Designing a minibinder against an archaeal oxygenase ferredoxin subunit

The target, the non-heme iron oxygenase ferredoxin subunit from a Euryarchaeota archaeon, presents a site made mostly of loops, where leucines and prolines lie among histidines and charges of both signs. A helical binder of 68 residues has to cover the nonpolar groups while finding partners for the polar groups it shields from water. All structures and binding effects here are computed predictions, not measurements.

Target sequence: MGDSGVRRSVRVDAGPESDVPEGTATCATLGQRAVALFKVGGKVYCLDNRCTHLGGPLCEGDLDDHVVQCPLHGSRFDVRTGQVVGPPARTPVRSYPAGVDGGRVWVDLP

Starting binder sequence: QLEKKKKRYKRIHKKYAKETVEYYEEYFKSKEFNEEEYEYDKKLYNYFKEVKENESEAGFEEVFKLLN

Backbone model:
Amino acid sequence: MGDSGVRRSVRVDAGPESDVPEGTATCATLGQRAVALFKVGGKVYCLDNRCTHLGGPLCEGDLDDHVVQCPLHGSRFDVRTGQVVGPPARTPVRSYPAGVDGGRVWVDLP
Amino acid sequence: QLEKKKKRYKRIHKKYAKETVEYYEEYFKSKEFNEEEYEYDKKLYNYFKEVKENESEAGFEEVFKLLN
Repeated sequence: MGDSGVRRSVRVDAGPESDVPEGTATCATLGQRAVALFKVGGKVYCLDNRCTHLGGPLCEGDLDDHVVQCPLHGSRFDVRTGQVVGPPARTPVRSYPAGVDGGRVWVDLP
Repeated sequence: QLEKKKKRYKRIHKKYAKETVEYYEEYFKSKEFNEEEYEYDKKLYNYFKEVKENESEAGFEEVFKLLN
């Protein structure tokens, strides 16, 4: 309705939690949006899949604690925020609120 | 498993080699280019150029170590 018109996000189902193993990056497509899902300490995080350096696939990157490393040129990002923690990337990757409910992953998309 | 990881990286490098070469060629022409501080950038450029032009894996092991 009109009051919900100020809402900036839509919660979508991103599949079973079991598809996102602890300590890994996982590829997912939510509608037309390619994202990367990460599980650290039982919590799920979601970033755009494209590294801000040259569009490398973060869902194929290596996850060490909360830091994902892009497999093309080694850019590193904090999966909780999308912030750059290592070059050559210079700008953050977009992050989306995400979590687990009832054994399924949810993601809030704009 | 290390061998599966290397195989995955080789596939990714092949898929993105063209875009990577284009990035470096523009960077090397820019005011931001610093050849003295980025000698390893030239190593990466030459590697991705070889991957792009010949689908070669030459130099992969050195690059793989730089990423780790």

Each design mutates the incumbent, the best binder so far, and is compared with it. Residues belong to the binder unless marked as the target's.

1. Arg8Lys in helix 1 and Phe48Tyr in helix 2 alter a starting binder that has no reliable docking position, and so no assignable contacts. Predicted binding is essentially unchanged, and the start remains the incumbent. Lys8 forms a salt bridge with target Asp62, while Tyr48 lies against target Leu72 and His73 and hydrogen bonds to the leucine's backbone, without evident benefit.

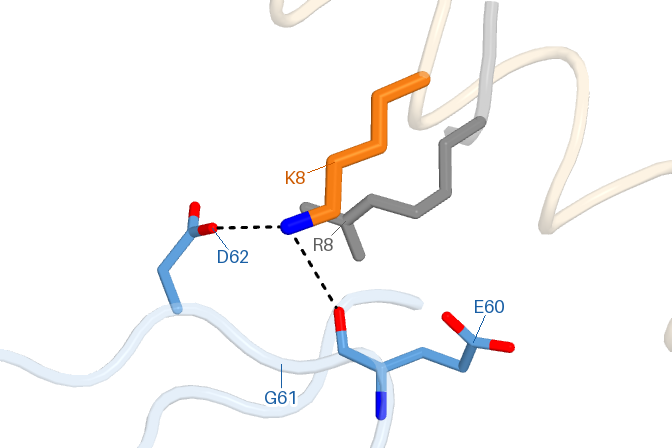
Arg8Lys beside target Glu60, Gly61 and Asp62, with the old side chain gray, the new one orange and target residues blue. Here and below, any dashes link polar atoms that lie close in one sampled model; some don't hold up in repeat predictions, and the text doesn't count them.

2. Tyr16Phe, Phe48Met and Leu67Asp change one residue in each helix, again with no defined prior contacts. The combination is predicted to impair binding and is dropped. It has no dependable placement either, leaving the cause unclear.

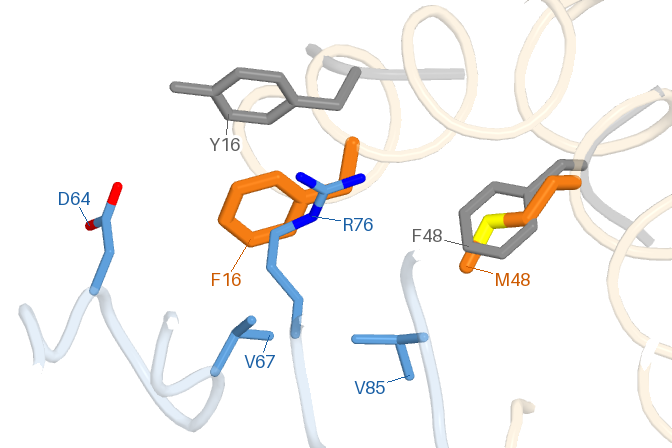
Tyr16Phe and Phe48Met, with the old binder overlaid on the new pose, near target Asp64, Val67, Arg76 and Val85.

3. Ile12Arg and Tyr16Ile in helix 1 accompany Phe48Ile, all at positions without established partners. This design is predicted to bind worse, so the start stays. No settled interface emerges to explain why.

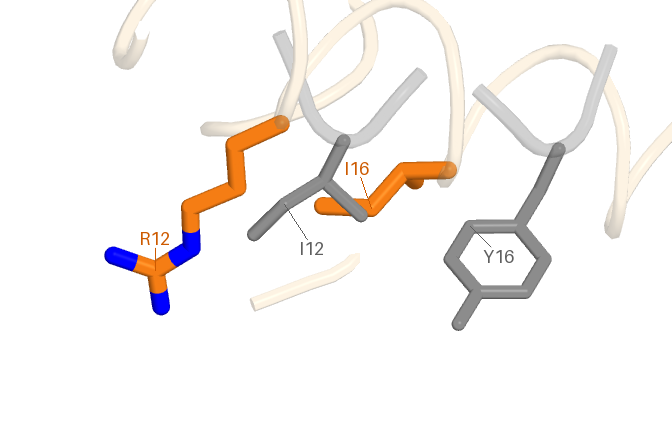
Ile12Arg and Tyr16Ile, with the old binder overlaid on the new pose and no target residue close enough to draw.

4. Arg11Met and Thr20Asp replace helix 1 residues that likewise lack defined contacts. The modelled interface improves greatly, and this becomes the incumbent. Asp20 rests against target Leu72 and His73 and hydrogen bonds to the histidine, whereas Met11 makes no lasting contact. A carboxylate paired with an imidazole plausibly anchors the helix, though the mutations are not tested separately.

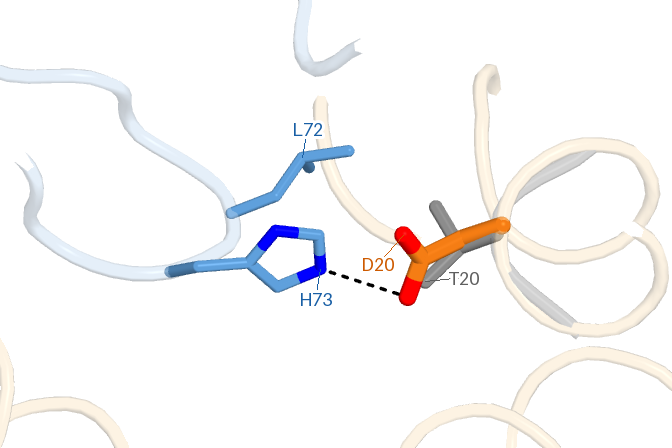
Thr20Asp at target Leu72 and His73, with the old binder overlaid on the new pose.

5. Asp20Tyr replaces that carboxylate, and Leu44Tyr replaces a helix 2 leucine that also touches target His73. Predicted binding is much worse, and both are discarded. The binder no longer docks reliably, perhaps because bulky rings crowd the histidine and remove its acidic partner.

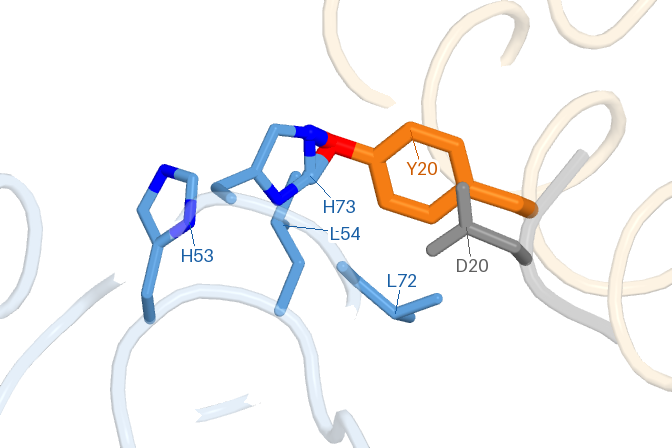
Asp20Tyr among target His53, Leu54, Leu72 and His73.

6. Asp20Asn neutralizes the partner of target His73, Phe48Tyr alters a ring resting on target Leu72, and Asn68Ala trims the terminal residue, which grazes target Asp62 and Gln69. The modelled interface deteriorates sharply, and the incumbent stands. Asn20 still hydrogen bonds to target His73, now joined by Tyr24, and Tyr48 bonds to the target Leu72 backbone, while Ala68 disengages. Added hydrogen bonds apparently need not help, and the lost charge may matter.

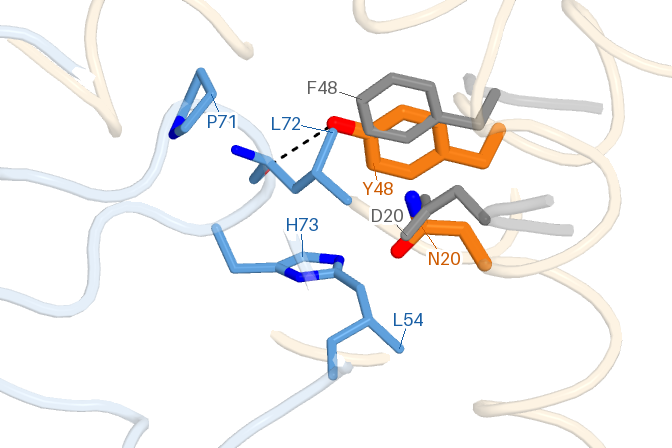
Asp20Asn and Phe48Tyr near target Leu54, Pro71, Leu72 and His73.

7. His13Asn, Phe48Asp and Leu67Ala surround one target loop. His13 in helix 1 hydrogen bonds to the target Pro71 backbone, Phe48 touches target Leu72, and Leu67 in helix 3 covers target Leu72 and His73. The set is predicted to impair binding severely and is not kept. No convincing pose remains, possibly because the loop loses nonpolar cover.

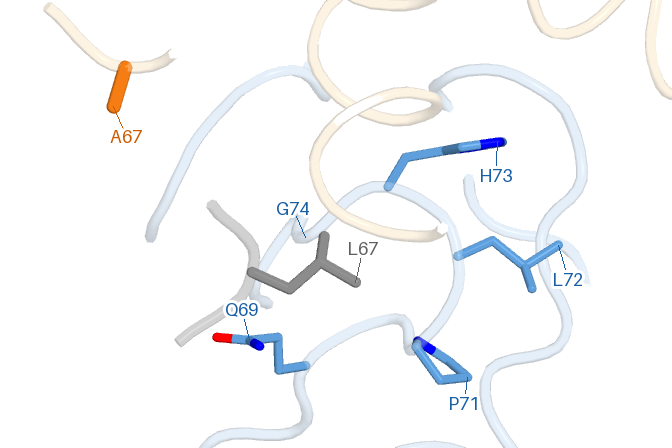
Leu67Ala, overlaid on the earlier pose, near target Gln69, Leu72 and His73.

8. Ile12Phe and Leu44Phe enlarge residues touching target Glu60 and Pro71, and target His73, respectively. Glu37Asp shortens the helix 2 salt-bridge partner of target Arg90. The result is predicted to bind far worse and is set aside. Its placement becomes uncertain, and the rings may be too large for these spaces.

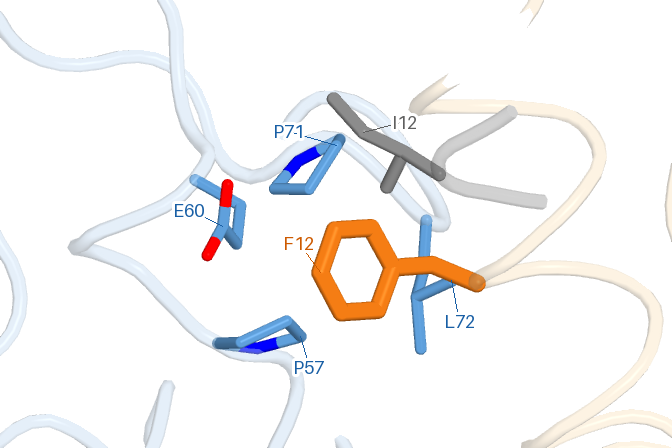
Ile12Phe near target Pro57, Glu60, Pro71 and Leu72.

9. Tyr9Lys, His13Ile and Tyr16Asn replace helix 1 rings that hydrogen bond to target Asp62, the Pro71 backbone and Glu60, respectively. The tyrosines also cover target prolines. Predicted binding falls steeply, leaving the incumbent in place. Defined docking disappears, suggesting that these rings collectively supply both shape and polar pairing.

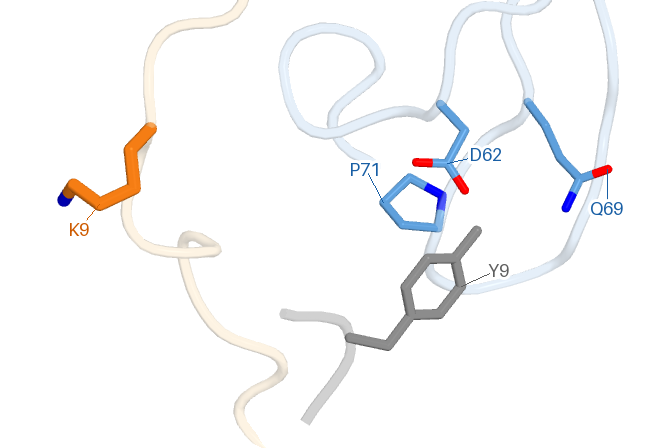
Tyr9Lys, overlaid on the earlier pose, near target Asp62, Gln69 and Pro71.

10. Tyr27Phe removes the hydroxyl from a helix 1 ring on target Leu54, and Glu37Ser shortens the residue contacting target Pro88 and Arg90. The modelled interface holds level, and neither is adopted. Phe27 preserves the packing, while Ser37 only brushes the proline and forms no salt bridge. Both hydroxyl and bridge seem dispensable.

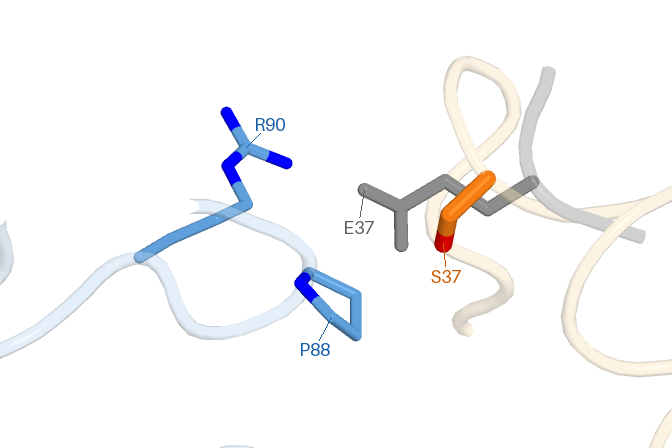
Glu37Ser beside target Pro88 and Arg90.

11. Tyr23Glu changes a helix 1 residue that hydrogen bonds to target Arg50 and touches target Leu54 and Gly55. Leu67Ile reshapes the side chain on target Leu72 and His73. The pair is predicted to improve binding and is carried forward. Glu23 forms a salt bridge with target Arg50, Ile67 extends its packing to target Gly74, and Tyr9 and Asn68 gain hydrogen bonds to target Gln69. Charge pairing, closer fit or both could be responsible.

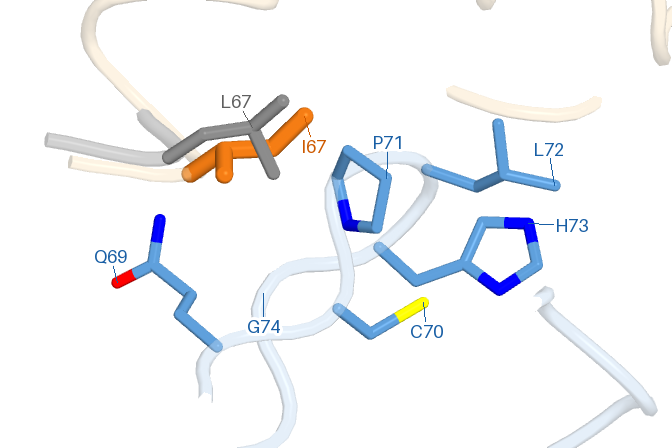
Leu67Ile along target Gln69 through Gly74.

12. Met11Arg and Glu19Lys in helix 1 join Glu32Asn in a loop, and none of the old residues consistently touches the target. The design is predicted to bind better and becomes the incumbent. Arg11 and Asn32 stay unengaged, and Lys19 sits near the like charge of target Arg50. Lys5 gains a hydrogen bond to target Gln69, but Tyr9 loses its bond to target Asp62 and Ile67 leaves target Leu72. These contacts do not readily explain the gain.

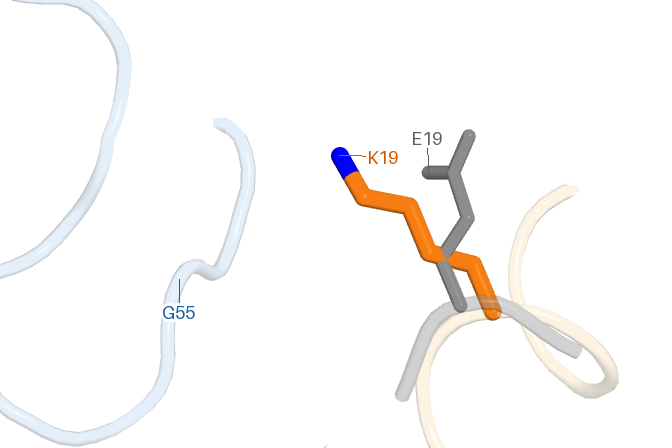
Glu19Lys near target Gly55.

13. Glu37Gln neutralizes the partner of target Arg90, and Phe48Lys replaces the ring on target Leu72. The modelled interface deteriorates, so both are dropped. Gln37 retains only its packing on target Pro88, and Lys48 exchanges packing for a hydrogen bond to the leucine's backbone. Lys5 and Ile67 lose their bonds to target Gln69. Since design 10 tolerates losing the salt bridge, the missing ring is the likelier cause.

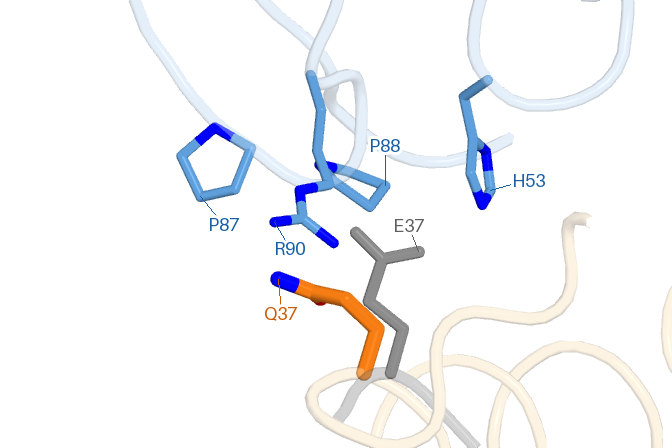
Glu37Gln near target His53, Pro87, Pro88 and Arg90.

14. Glu23Tyr reverts the acid paired with target Arg50, while Phe48Tyr adds a hydroxyl beside target Leu72. Together they are predicted to impair binding greatly, and the incumbent stays. Tyr23 offers the arginine a neutral hydrogen bond, Tyr48 bonds to the leucine's backbone, and Arg8 and Tyr16 lose hydrogen bonds to target Glu60. Weaker charge pairing or a disturbed fit may underlie the loss.

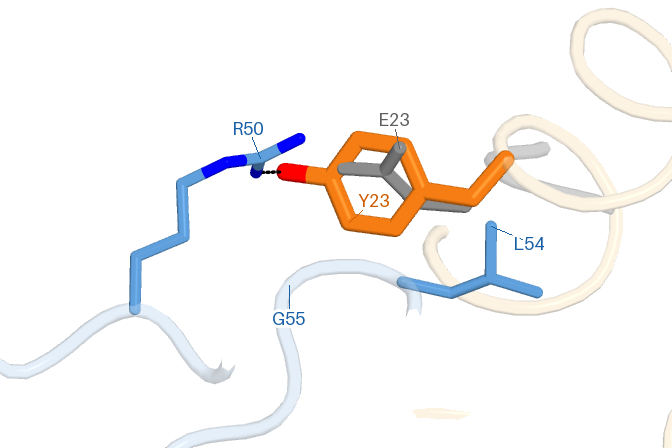
Glu23Tyr beside target Arg50, Leu54 and Gly55.

15. Asp20Gln changes the partner of target His73, Asn46Glu a helix 2 residue without lasting contacts, and Ile67Leu the residue on target His73 and Gly74. This design is predicted to bind much worse and is discarded. Gln20 keeps the histidine bond and reaches the target Leu54 backbone, Leu67 trades target Gly74 for Leu72, and Lys5 and Tyr9 lose bonds to target Gln69. As in design 6, an amide may substitute poorly for aspartate, although neither design isolates it.

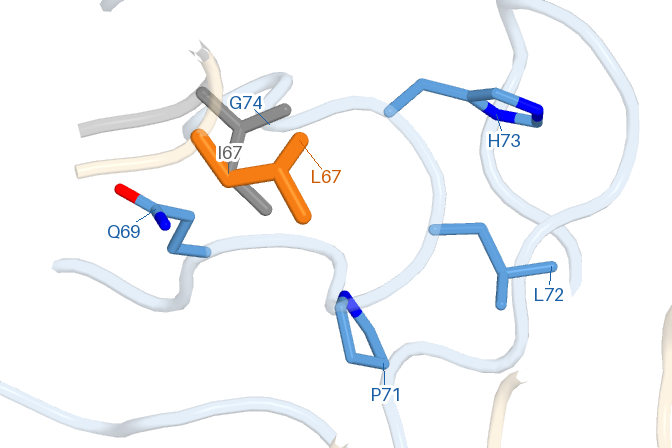
Ile67Leu near target Gln69, Leu72, His73 and Gly74.

16. Tyr16Gln replaces a ring spanning target Pro57, Glu60 and Leu72, and Ile67Ala truncates the side chain on target His73 and Gly74. The modelled interface deteriorates markedly, and neither mutation is kept. The binder shifts, with Gln16 touching only target Leu72 and Ala67 holding no contact. The larger side chains probably help seat the helices.

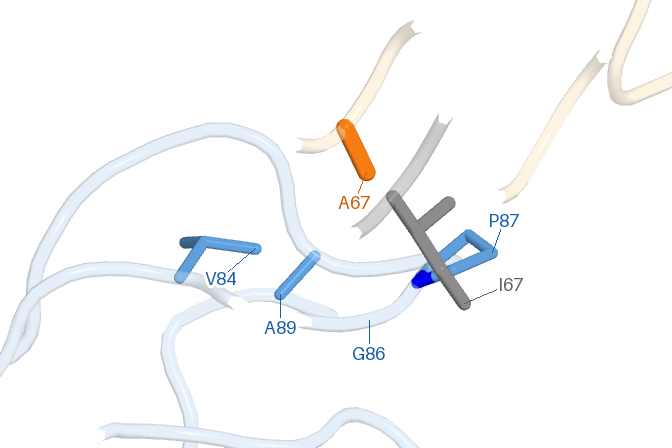
Ile67Ala, with the old binder overlaid on the new pose, near target Val84, Gly86, Pro87 and Ala89.

17. His13Ala removes the ring bonded to the target Pro71 backbone, and Tyr24Val shrinks a helix 1 residue lying on target Leu54 and His73. Predicted binding suffers heavily, so the incumbent remains. No reliable pose survives, perhaps because the smaller side chains leave gaps over these loops.

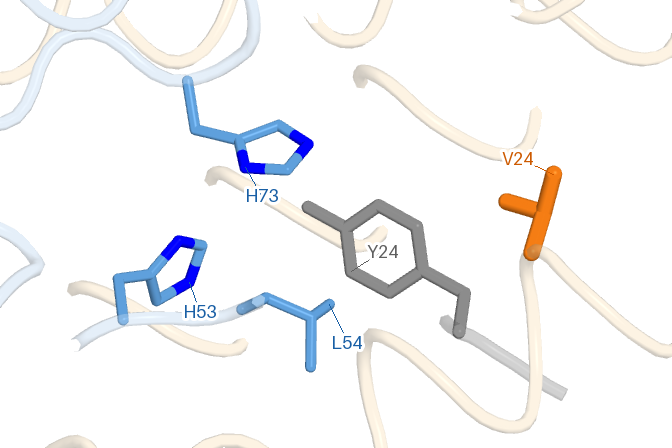
Tyr24Val, overlaid on the earlier pose, near target His53, Leu54 and His73.

18. Lys5Gln neutralizes a helix 1 residue that pairs with target Asp62 and Gln69, and Asp41Glu lengthens a helix 2 acid bonded to target His53. The pair is predicted to impair binding and is dropped. Gln5 makes only a hydrogen bond to target Asp62, while Glu41 keeps its bond and adds packing. The lost salt bridge is a plausible cause, though the longer acid may contribute.

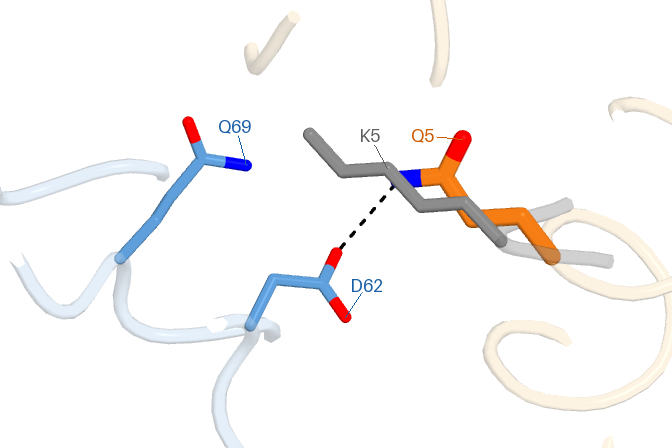
Lys5Gln beside target Asp62 and Gln69.

19. Tyr24Phe takes the hydroxyl off the ring on target Leu54 and His73, and Glu37Asp shortens the acid at target Pro88 and Arg90. The design is predicted to bind about equally well, and the incumbent is retained. Phe24 preserves the packing and Asp37 the salt bridge, suggesting that neither the hydroxyl nor the extra length is essential.

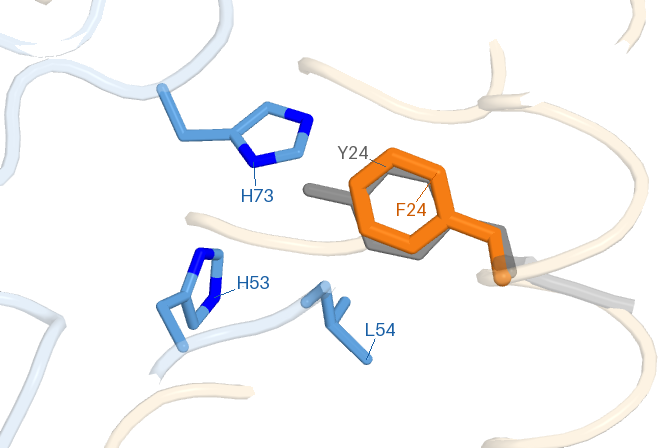
Tyr24Phe near target His53, Leu54 and His73.

Design 12 is the best overall, with a confidently modelled interface and far better predicted binding than the start. It carries Glu19Lys, Thr20Asp, Tyr23Glu, Glu32Asn and Leu67Ile, with Arg11 restored.

Final binder sequence: QLEKKKKRYKRIHKKYAKKDVEEYEEYFKSKNFNEEEYEYDKKLYNYFKEVKENESEAGFEEVFKLIN

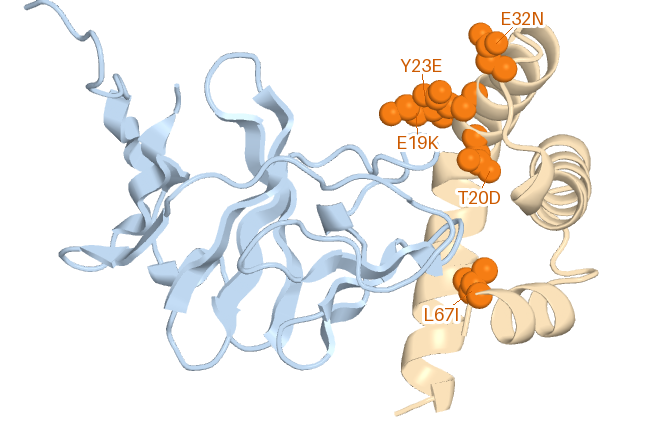
The final complex, with the target pale blue, the binder pale orange and side chains that differ from the start as orange spheres.

The predictions favor a binder that closely covers target Pro71, Leu72 and His73, although grouped mutations make each position's role an inference. At the center they favor a short acid at 20 for target His73, aliphatic residues at 12 and 44, histidine at 13, phenylalanine at 48 and isoleucine at 67. Tyrosines at 9 and 16 combine packing with hydrogen bonds, while either tyrosine or phenylalanine serves at 24 and 27 over target Leu54.

Around the rim, the models favor complementary charges: Lys5 for target Asp62, Arg8 and Lys15 for target Glu60, and Glu23 for target Arg50. Position 37 appears tolerant. The predictions disfavor designs that neutralize Asp20, put large rings at 12, 20 or 44, add charge or a hydroxyl at 48 in the docked binder, or shrink the side chains at 13, 16, 24 and 67.